# Nanobody design against an Ammoniphilus CheW-like domain-containing protein

Target sequence: MEQTQSVELDQELLKIVTFQVNDEEYGTNISLVNSIEKIMEITRVPNVSEYIVGVMNLRGNVIPIVDLRKRFGLPAKEFDDETRIIVLQLKEIEVGIVVDSCSSVVDINKGDIEPPPTVSGDVDTSFILGAVKIDRRLIILLDMEETIKNV

Starting nanobody, numbered sequentially rather than by an antibody scheme: QVQLQESGGGLVAAGGSLRLSCAASGNISNIVVMGWYRQAPGKERELVASILTILLIEYADSVKGRFTISRDNAKNTVYLAMASLKPEDTAVYYCAAVKPRFDSSGNILRDPYIYWGQGTQVTVSS

The predicted pose of the binder on its target:
Amino acid sequence: MEQTQSVELDQELLKIVTFQVNDEEYGTNISLVNSIEKIMEITRVPNVSEYIVGVMNLRGNVIPIVDLRKRFGLPAKEFDDETRIIVLQLKEIEVGIVVDSCSSVVDINKGDIEPPPTVSGDVDTSFILGAVKIDRRLIILLDMEETIKNV
Amino acid sequence: QVQLQESGGGLVAAGGSLRLSCAASGNISNIVVMGWYRQAPGKERELVASILTILLIEYADSVKGRFTISRDNAKNTVYLAMASLKPEDTAVYYCAAVKPRFDSSGNILRDPYIYWGQGTQVTVSS
């Protein structure tokens, strides 16, 4: 009994924000998330990767917007009332990612992260940190920096 | 209005290197993308490289691994380091800058302003 409490105090916990893309649930560290927004006006940007939607003005800051469906090589989906932009802080830059919906905030133990399963589309394994099962949900953990950069 | 001034073009032997520069001046706030395009005689202008942020950089397939785009935000200057140059890289190279538009209420508009430099000639001899 006593040793279990000591070990649990040393365990590394992770709080993640979860979201849906093409009926699969993904997650990222909440520490990277500045805000979650509804779709707003976006200025188109010519001659960039097709997964870059454009830029938006968020409270005076002009932020690039990435469409995760397109980044993953998935079929396009028209934006609707459930569509969200998750605004991330990645080092010195802010970037928004368009997702089908946002689901929840959950706590996970890093020790429970397993190798990733097969996922849809062109999701490169370099984007994926692993997967975790919570309440019969499978959550695929993304490396957001690797997911967004286009080399 | 934004003014773009390219420099660094010239004549170079195949296999050689050049570094292009493009300085932006004027109303330069909120320039979100800077990039390089080129146009060879009889061809359409094509993207060479663009940079939105350090994580969001695009290259044409024909220049990947040979050209490197970079941006100095403090100087509002974009650079194109060109290595292993080939005769087919011969073209006029244009700098471009993309700036969002805003309405009178401060809302961002769908269509941006796009500004172009006058171009700089790069000639690669065989």

All structures and effects described here were model-based predictions, and none was tested experimentally.

## 1. V33I

V33I in the binder's CDR1 lowered predicted binding relative to the reference, initially the starting nanobody. Ile33 rested on target Val45 just as valine had, while binder Leu55 lost touch with target Glu145. The extra carbon found no new partner, suggesting that valine already filled the space.

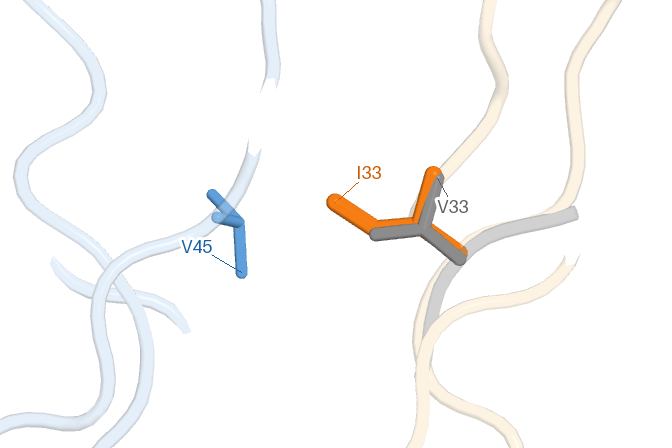
V33I beside target Val45, with the old side chain gray, the new one orange and target residues blue. In every panel, a dashed line is a polar contact in that particular model; the discussion ignores those that don't recur across predictions.

## 2. I108L and R110K

With I108L and R110K in CDR3, the binder was predicted to bind much worse. Ile108 had lain against target Glu41, Thr43, Met56 and Asn57, and Arg110 had formed a backbone hydrogen bond with target Arg44. The mutant could not be placed reliably on the target, so neither substitution could be singled out.

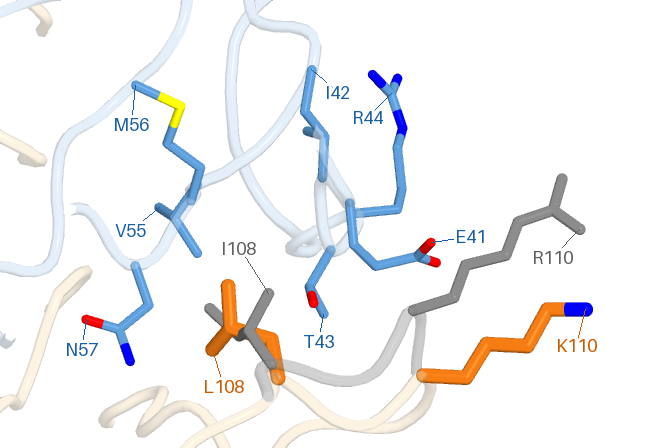
I108L and R110K near target Glu41, Thr43, Arg44, Met56 and Asn57.

## 3. L55F and D111S

In the model, L55F (CDR2) with D111S (CDR3) appeared to compromise binding. Phe55 kept leucine's backbone hydrogen bond to target Asn150 and its packing against Ile93, Glu145 and Lys149, but lost Leu90. Binder residue 111 only grazed target Thr43 in either form. A poorly fitting aromatic ring was the likelier cause, though the pairing left this uncertain.

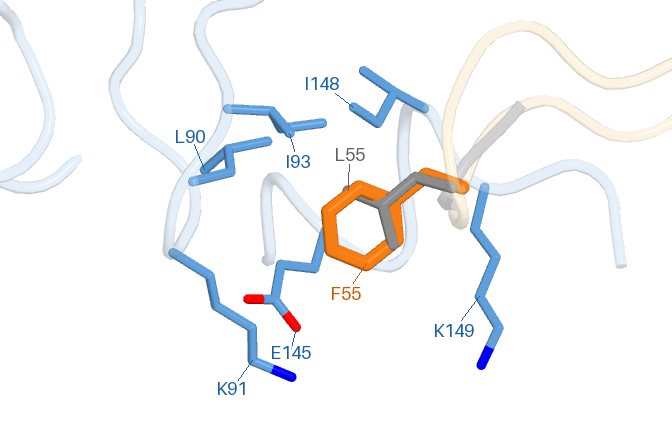
L55F among target Leu90, Ile93, Glu145 and Lys149.

## 4. I108M and R110V

For the I108M/R110V mutant, computed affinity held steady, and the reference was kept. Met108 gave up target Glu41 but reached Val55 and Val62. Val110 preserved the backbone hydrogen bond to target Arg44 while removing a positive charge beside it. Arginine was evidently dispensable in this combination.

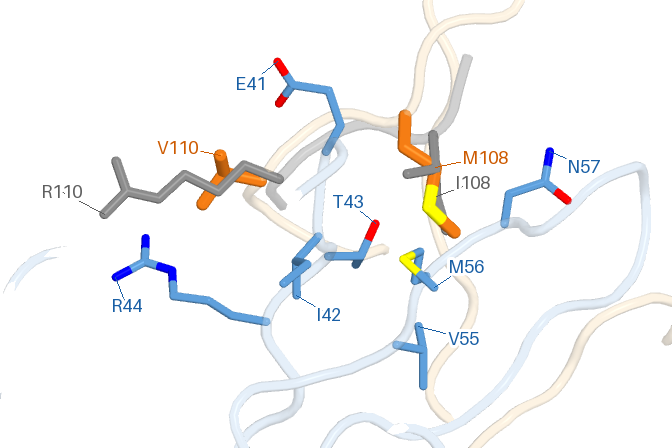
I108M and R110V near target Glu41, Thr43, Arg44, Val55 and Met56.

## 5. T53N

Given T53N in CDR2, the model expected improved binding, and this mutant became the reference. Both threonine and asparagine leaned on target Ile93, so the contacts did not explain the gain.

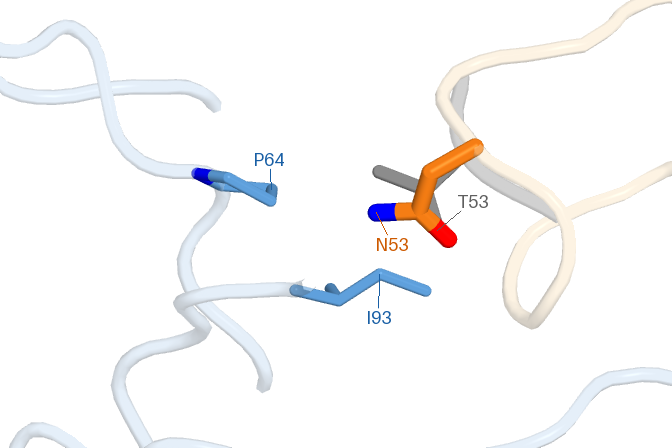
T53N near target Pro64 and Ile93.

## 6. E58L

E58L in CDR2 raised predicted binding and was carried forward. Glu58 had hydrogen-bonded to target Ser49, whereas Leu58 settled against Val48, which binder Leu52 now also touched. Covering this nonpolar side chain was probably worth more than a hydrogen bond from a charged group that is costly to strip of water.

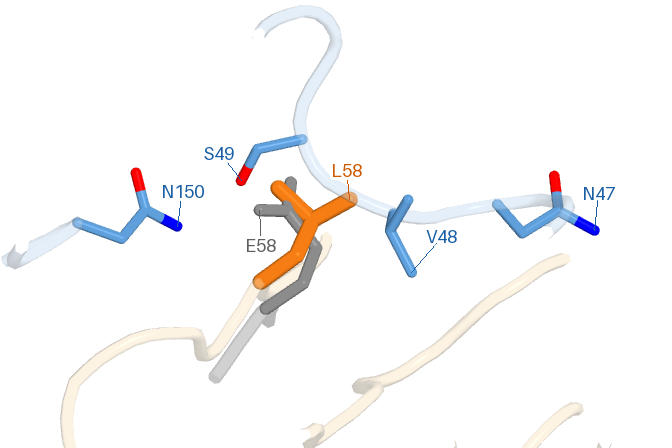
E58L beside target Val48 and Ser49.

## 7. P100N

With P100N in CDR3, the binder was expected to bind far worse. Pro100 had packed against target Thr43 and Val62, but asparagine only skimmed the surface. In CDR1, Asn30 and Val32 both lost target Val62, and Val32 also lost Val55. Proline's rigid, nonpolar ring may have helped seat both loops.

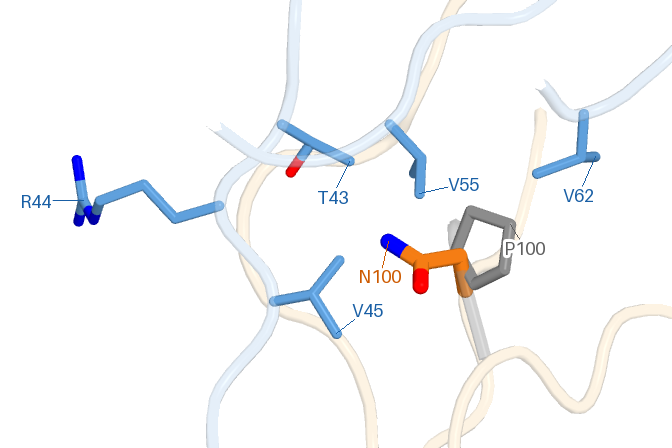
P100N near target Thr43, Val55 and Val62.

## 8. L55I

According to the prediction, L55I severely compromised binding. Ile55 kept target Ile93 and picked up Ile148, but lost Leu90, Lys149 and the backbone hydrogen bond to Asn150. Because the two residues are isomers, shape was the likely issue: branching next to the backbone may have disturbed that bond.

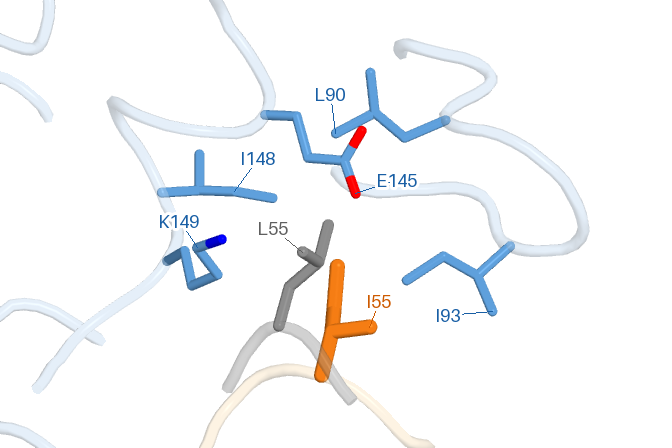
L55I among target Leu90, Ile93, Ile148 and Lys149.

## 9. I54E and P112V

For the mutant combining I54E (CDR2) and P112V (CDR3), modelled affinity improved, making it the new reference. Binder residue 54 scarcely met target Ile93 before or after. Val112 sat more loosely on target Thr43 and Arg44 than proline had, and binder Arg110 lost its backbone hydrogen bond to Arg44. These contacts offered no explanation, and neither substitution could be credited alone.

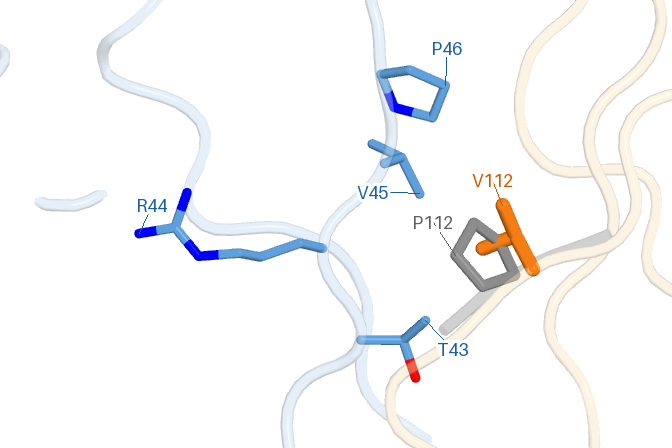
P112V near target Thr43, Arg44 and Pro46.

## 10. E54I and L58N

Given E54I and L58N, the model expected greatly diminished binding. The restored Ile54 packed on target Ile93, while Asn58 retained Val48, added Ser49 and hydrogen-bonded to the Asn47 backbone. A polar amide may have covered Val48 less favorably than leucine, consistent with mutant 6, but the reversion at 54 could also have contributed.

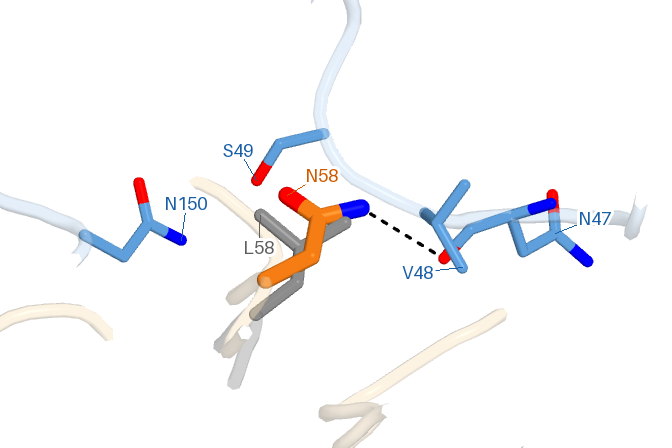
L58N beside target Asn47, Val48 and Ser49.

## 11. S104G

S104G in CDR3 left predicted binding flat and was not retained. Neither serine nor glycine made lasting contact with the target, so removing the side chain probably cost the interface little.

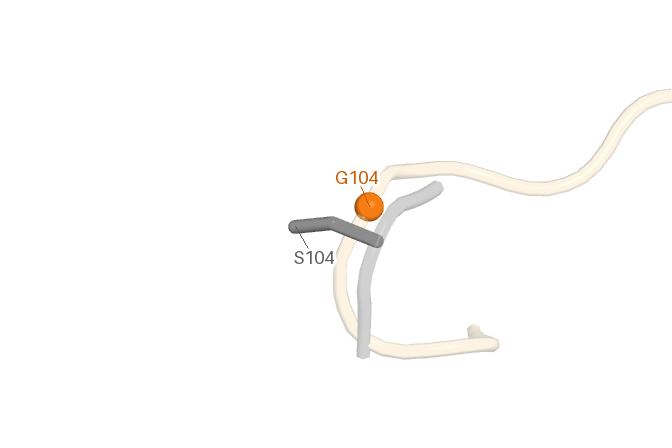
S104G, with no target residue close enough to be drawn.

## 12. L52M and R110P

With L52M (CDR2) and R110P (CDR3), the binder was predicted to bind better, and both entered the reference. Leu52 had touched target Val48, and the longer, flexible methionine also reached Ile52 and Pro64. Pro110 merely brushed target Thr43 and Arg44, giving up the salt bridge that Arg110 had by then formed with Glu41. Fuller hydrophobic packing was a plausible source of the gain, although proline might also have stiffened CDR3.

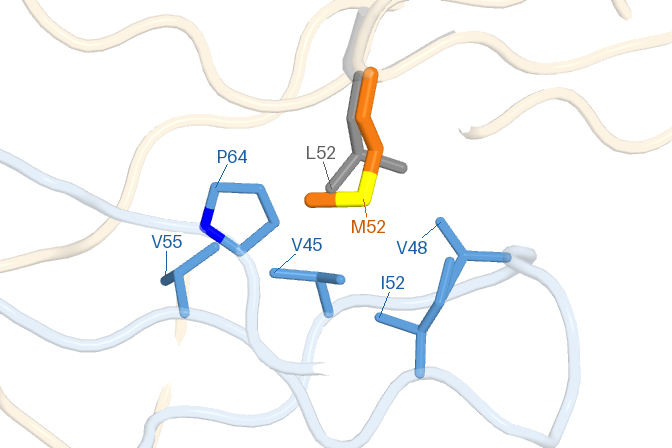
L52M near target Val48, Ile52 and Pro64.

## 13. S50T and P110I

In the model, S50T (CDR2) with P110I appeared neutral, and the reference stood. Thr50 kept serine's hydrogen bond to the target Asn47 backbone and added packing there, while Ile110 restored the backbone bond to Arg44. Elsewhere, binder Val98 lost target Pro46 and Ile108 traded Val55 for Asn57, so gains and losses may have cancelled.

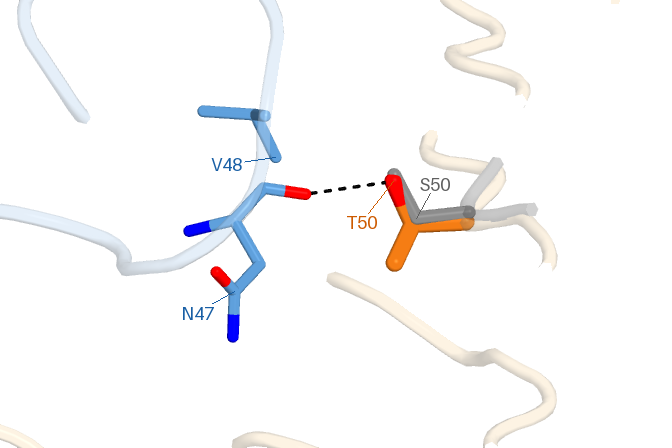
S50T beside target Asn47 and Val48.

## 14. N53T and P100V

For the N53T/P100V mutant, computed affinity declined. Thr53 still touched target Ile93, and Val100 packed on Val62, which proline only grazed in this reference. Binder Asn30, however, lost Val62, as it had with P100N. Since N53T undid an earlier gain, the decline could not be assigned to valine.

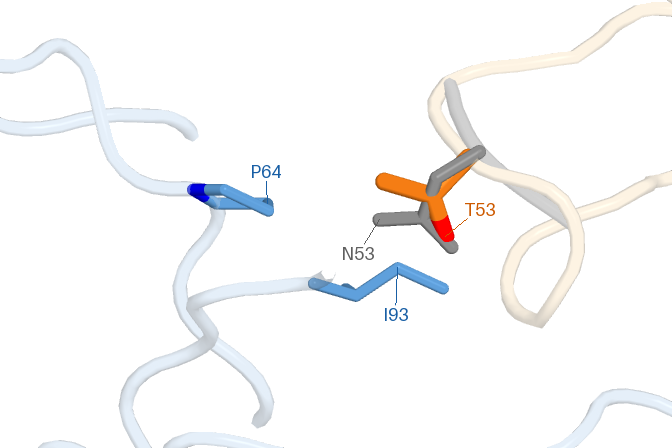
N53T near target Pro64 and Ile93.

## 15. L55Q and I108L

Given L55Q and I108L, the model expected sharply diminished binding. Gln55 held only target Ile93, losing Leu90, Glu145, Ile148, Lys149 and the hydrogen bond to Asn150. Leu108 gained target Asn57 but lost Glu41 and Thr43. A polar side chain probably suited the largely hydrophobic site at 55 poorly, yet I108L had also featured in the steep decline of mutant 2.

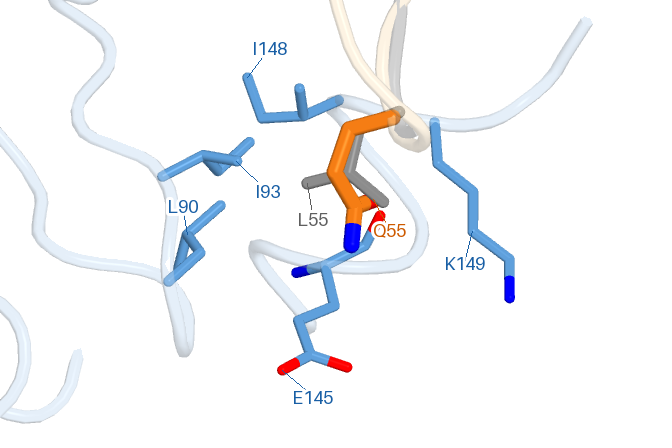
L55Q among target Leu90, Ile93, Glu145, Ile148 and Lys149.

## 16. L55A

L55A reduced predicted binding. Alanine lost all of leucine's packing but kept the backbone hydrogen bond to target Asn150. The mutants that kept this bond (Ala, Phe) declined less than those that lost it (Ile, Gln), suggesting that both the bond and the side-chain fit mattered.

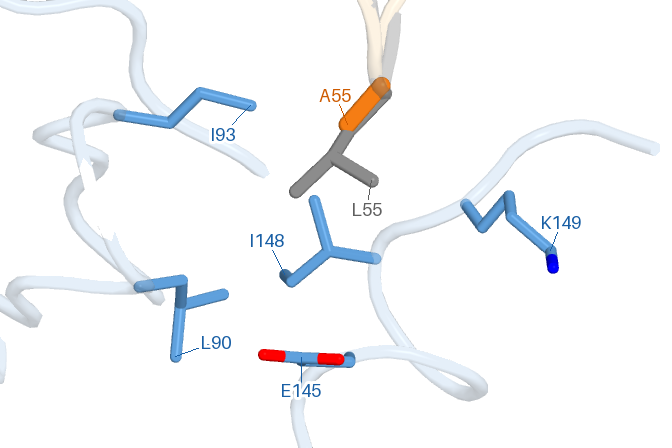
L55A among target Leu90, Ile93, Glu145, Ile148 and Lys149.

## 17. F102L

With F102L in CDR3, the binder was expected to bind about equally well, and Phe102 stayed. Leucine packed against target Asn57 as phenylalanine had, and binder Pro100 moved onto Val62. An aromatic ring seemed unnecessary here.

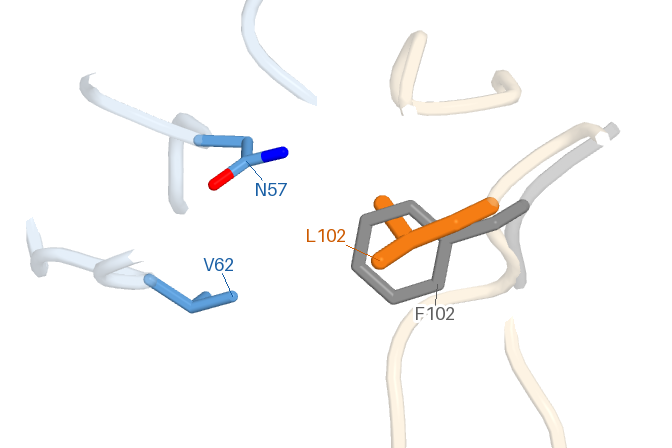
F102L near target Asn57 and Val62.

## Final design

The best design was mutant 12, carrying L52M, T53N, I54E, E58L, R110P and P112V. It had a confidently modelled interface and was predicted to bind far better than the starting nanobody.

Final sequence: QVQLQESGGGLVAAGGSLRLSCAASGNISNIVVMGWYRQAPGKERELVASIMNELLILYADSVKGRFTISRDNAKNTVYLAMASLKPEDTAVYYCAAVKPRFDSSGNILPDVYIYWGQGTQVTVSS

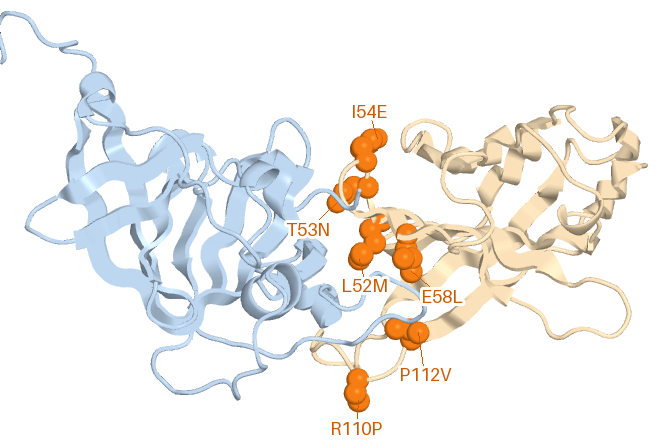
The final complex, with the target pale blue, the binder pale orange and side chains that differ from the start as orange spheres.

## What the predictions favored

The clearest preferences lay in CDR2. The predictions favored leucine at binder position 55, fitted against target Leu90, Ile93 and Ile148 with its backbone bonded to Asn150. They also favored nonpolar cover for target Val48, Ile52 and Pro64, supplied by Leu58, the untested Leu56 and Met52, which arrived together with Pro110. Asparagine was preferred to threonine at 53 for unclear reasons, and Glu54 and Val112 helped as a pair.

Elsewhere, the models favored keeping binder Val33 against target Val45, Pro100 near Val55 and Val62, and isoleucine or possibly methionine at 108 against Thr43 and Met56. Binder positions 102, 104 and 110 appeared more permissive.

The changes to avoid were replacing Leu55, enlarging Val33, placing asparagine at 100 or glutamate at 58 and, less certainly, using asparagine at 58 or leucine at 108. Well-fitted nonpolar side chains generally fared better in the predictions than added polar contacts.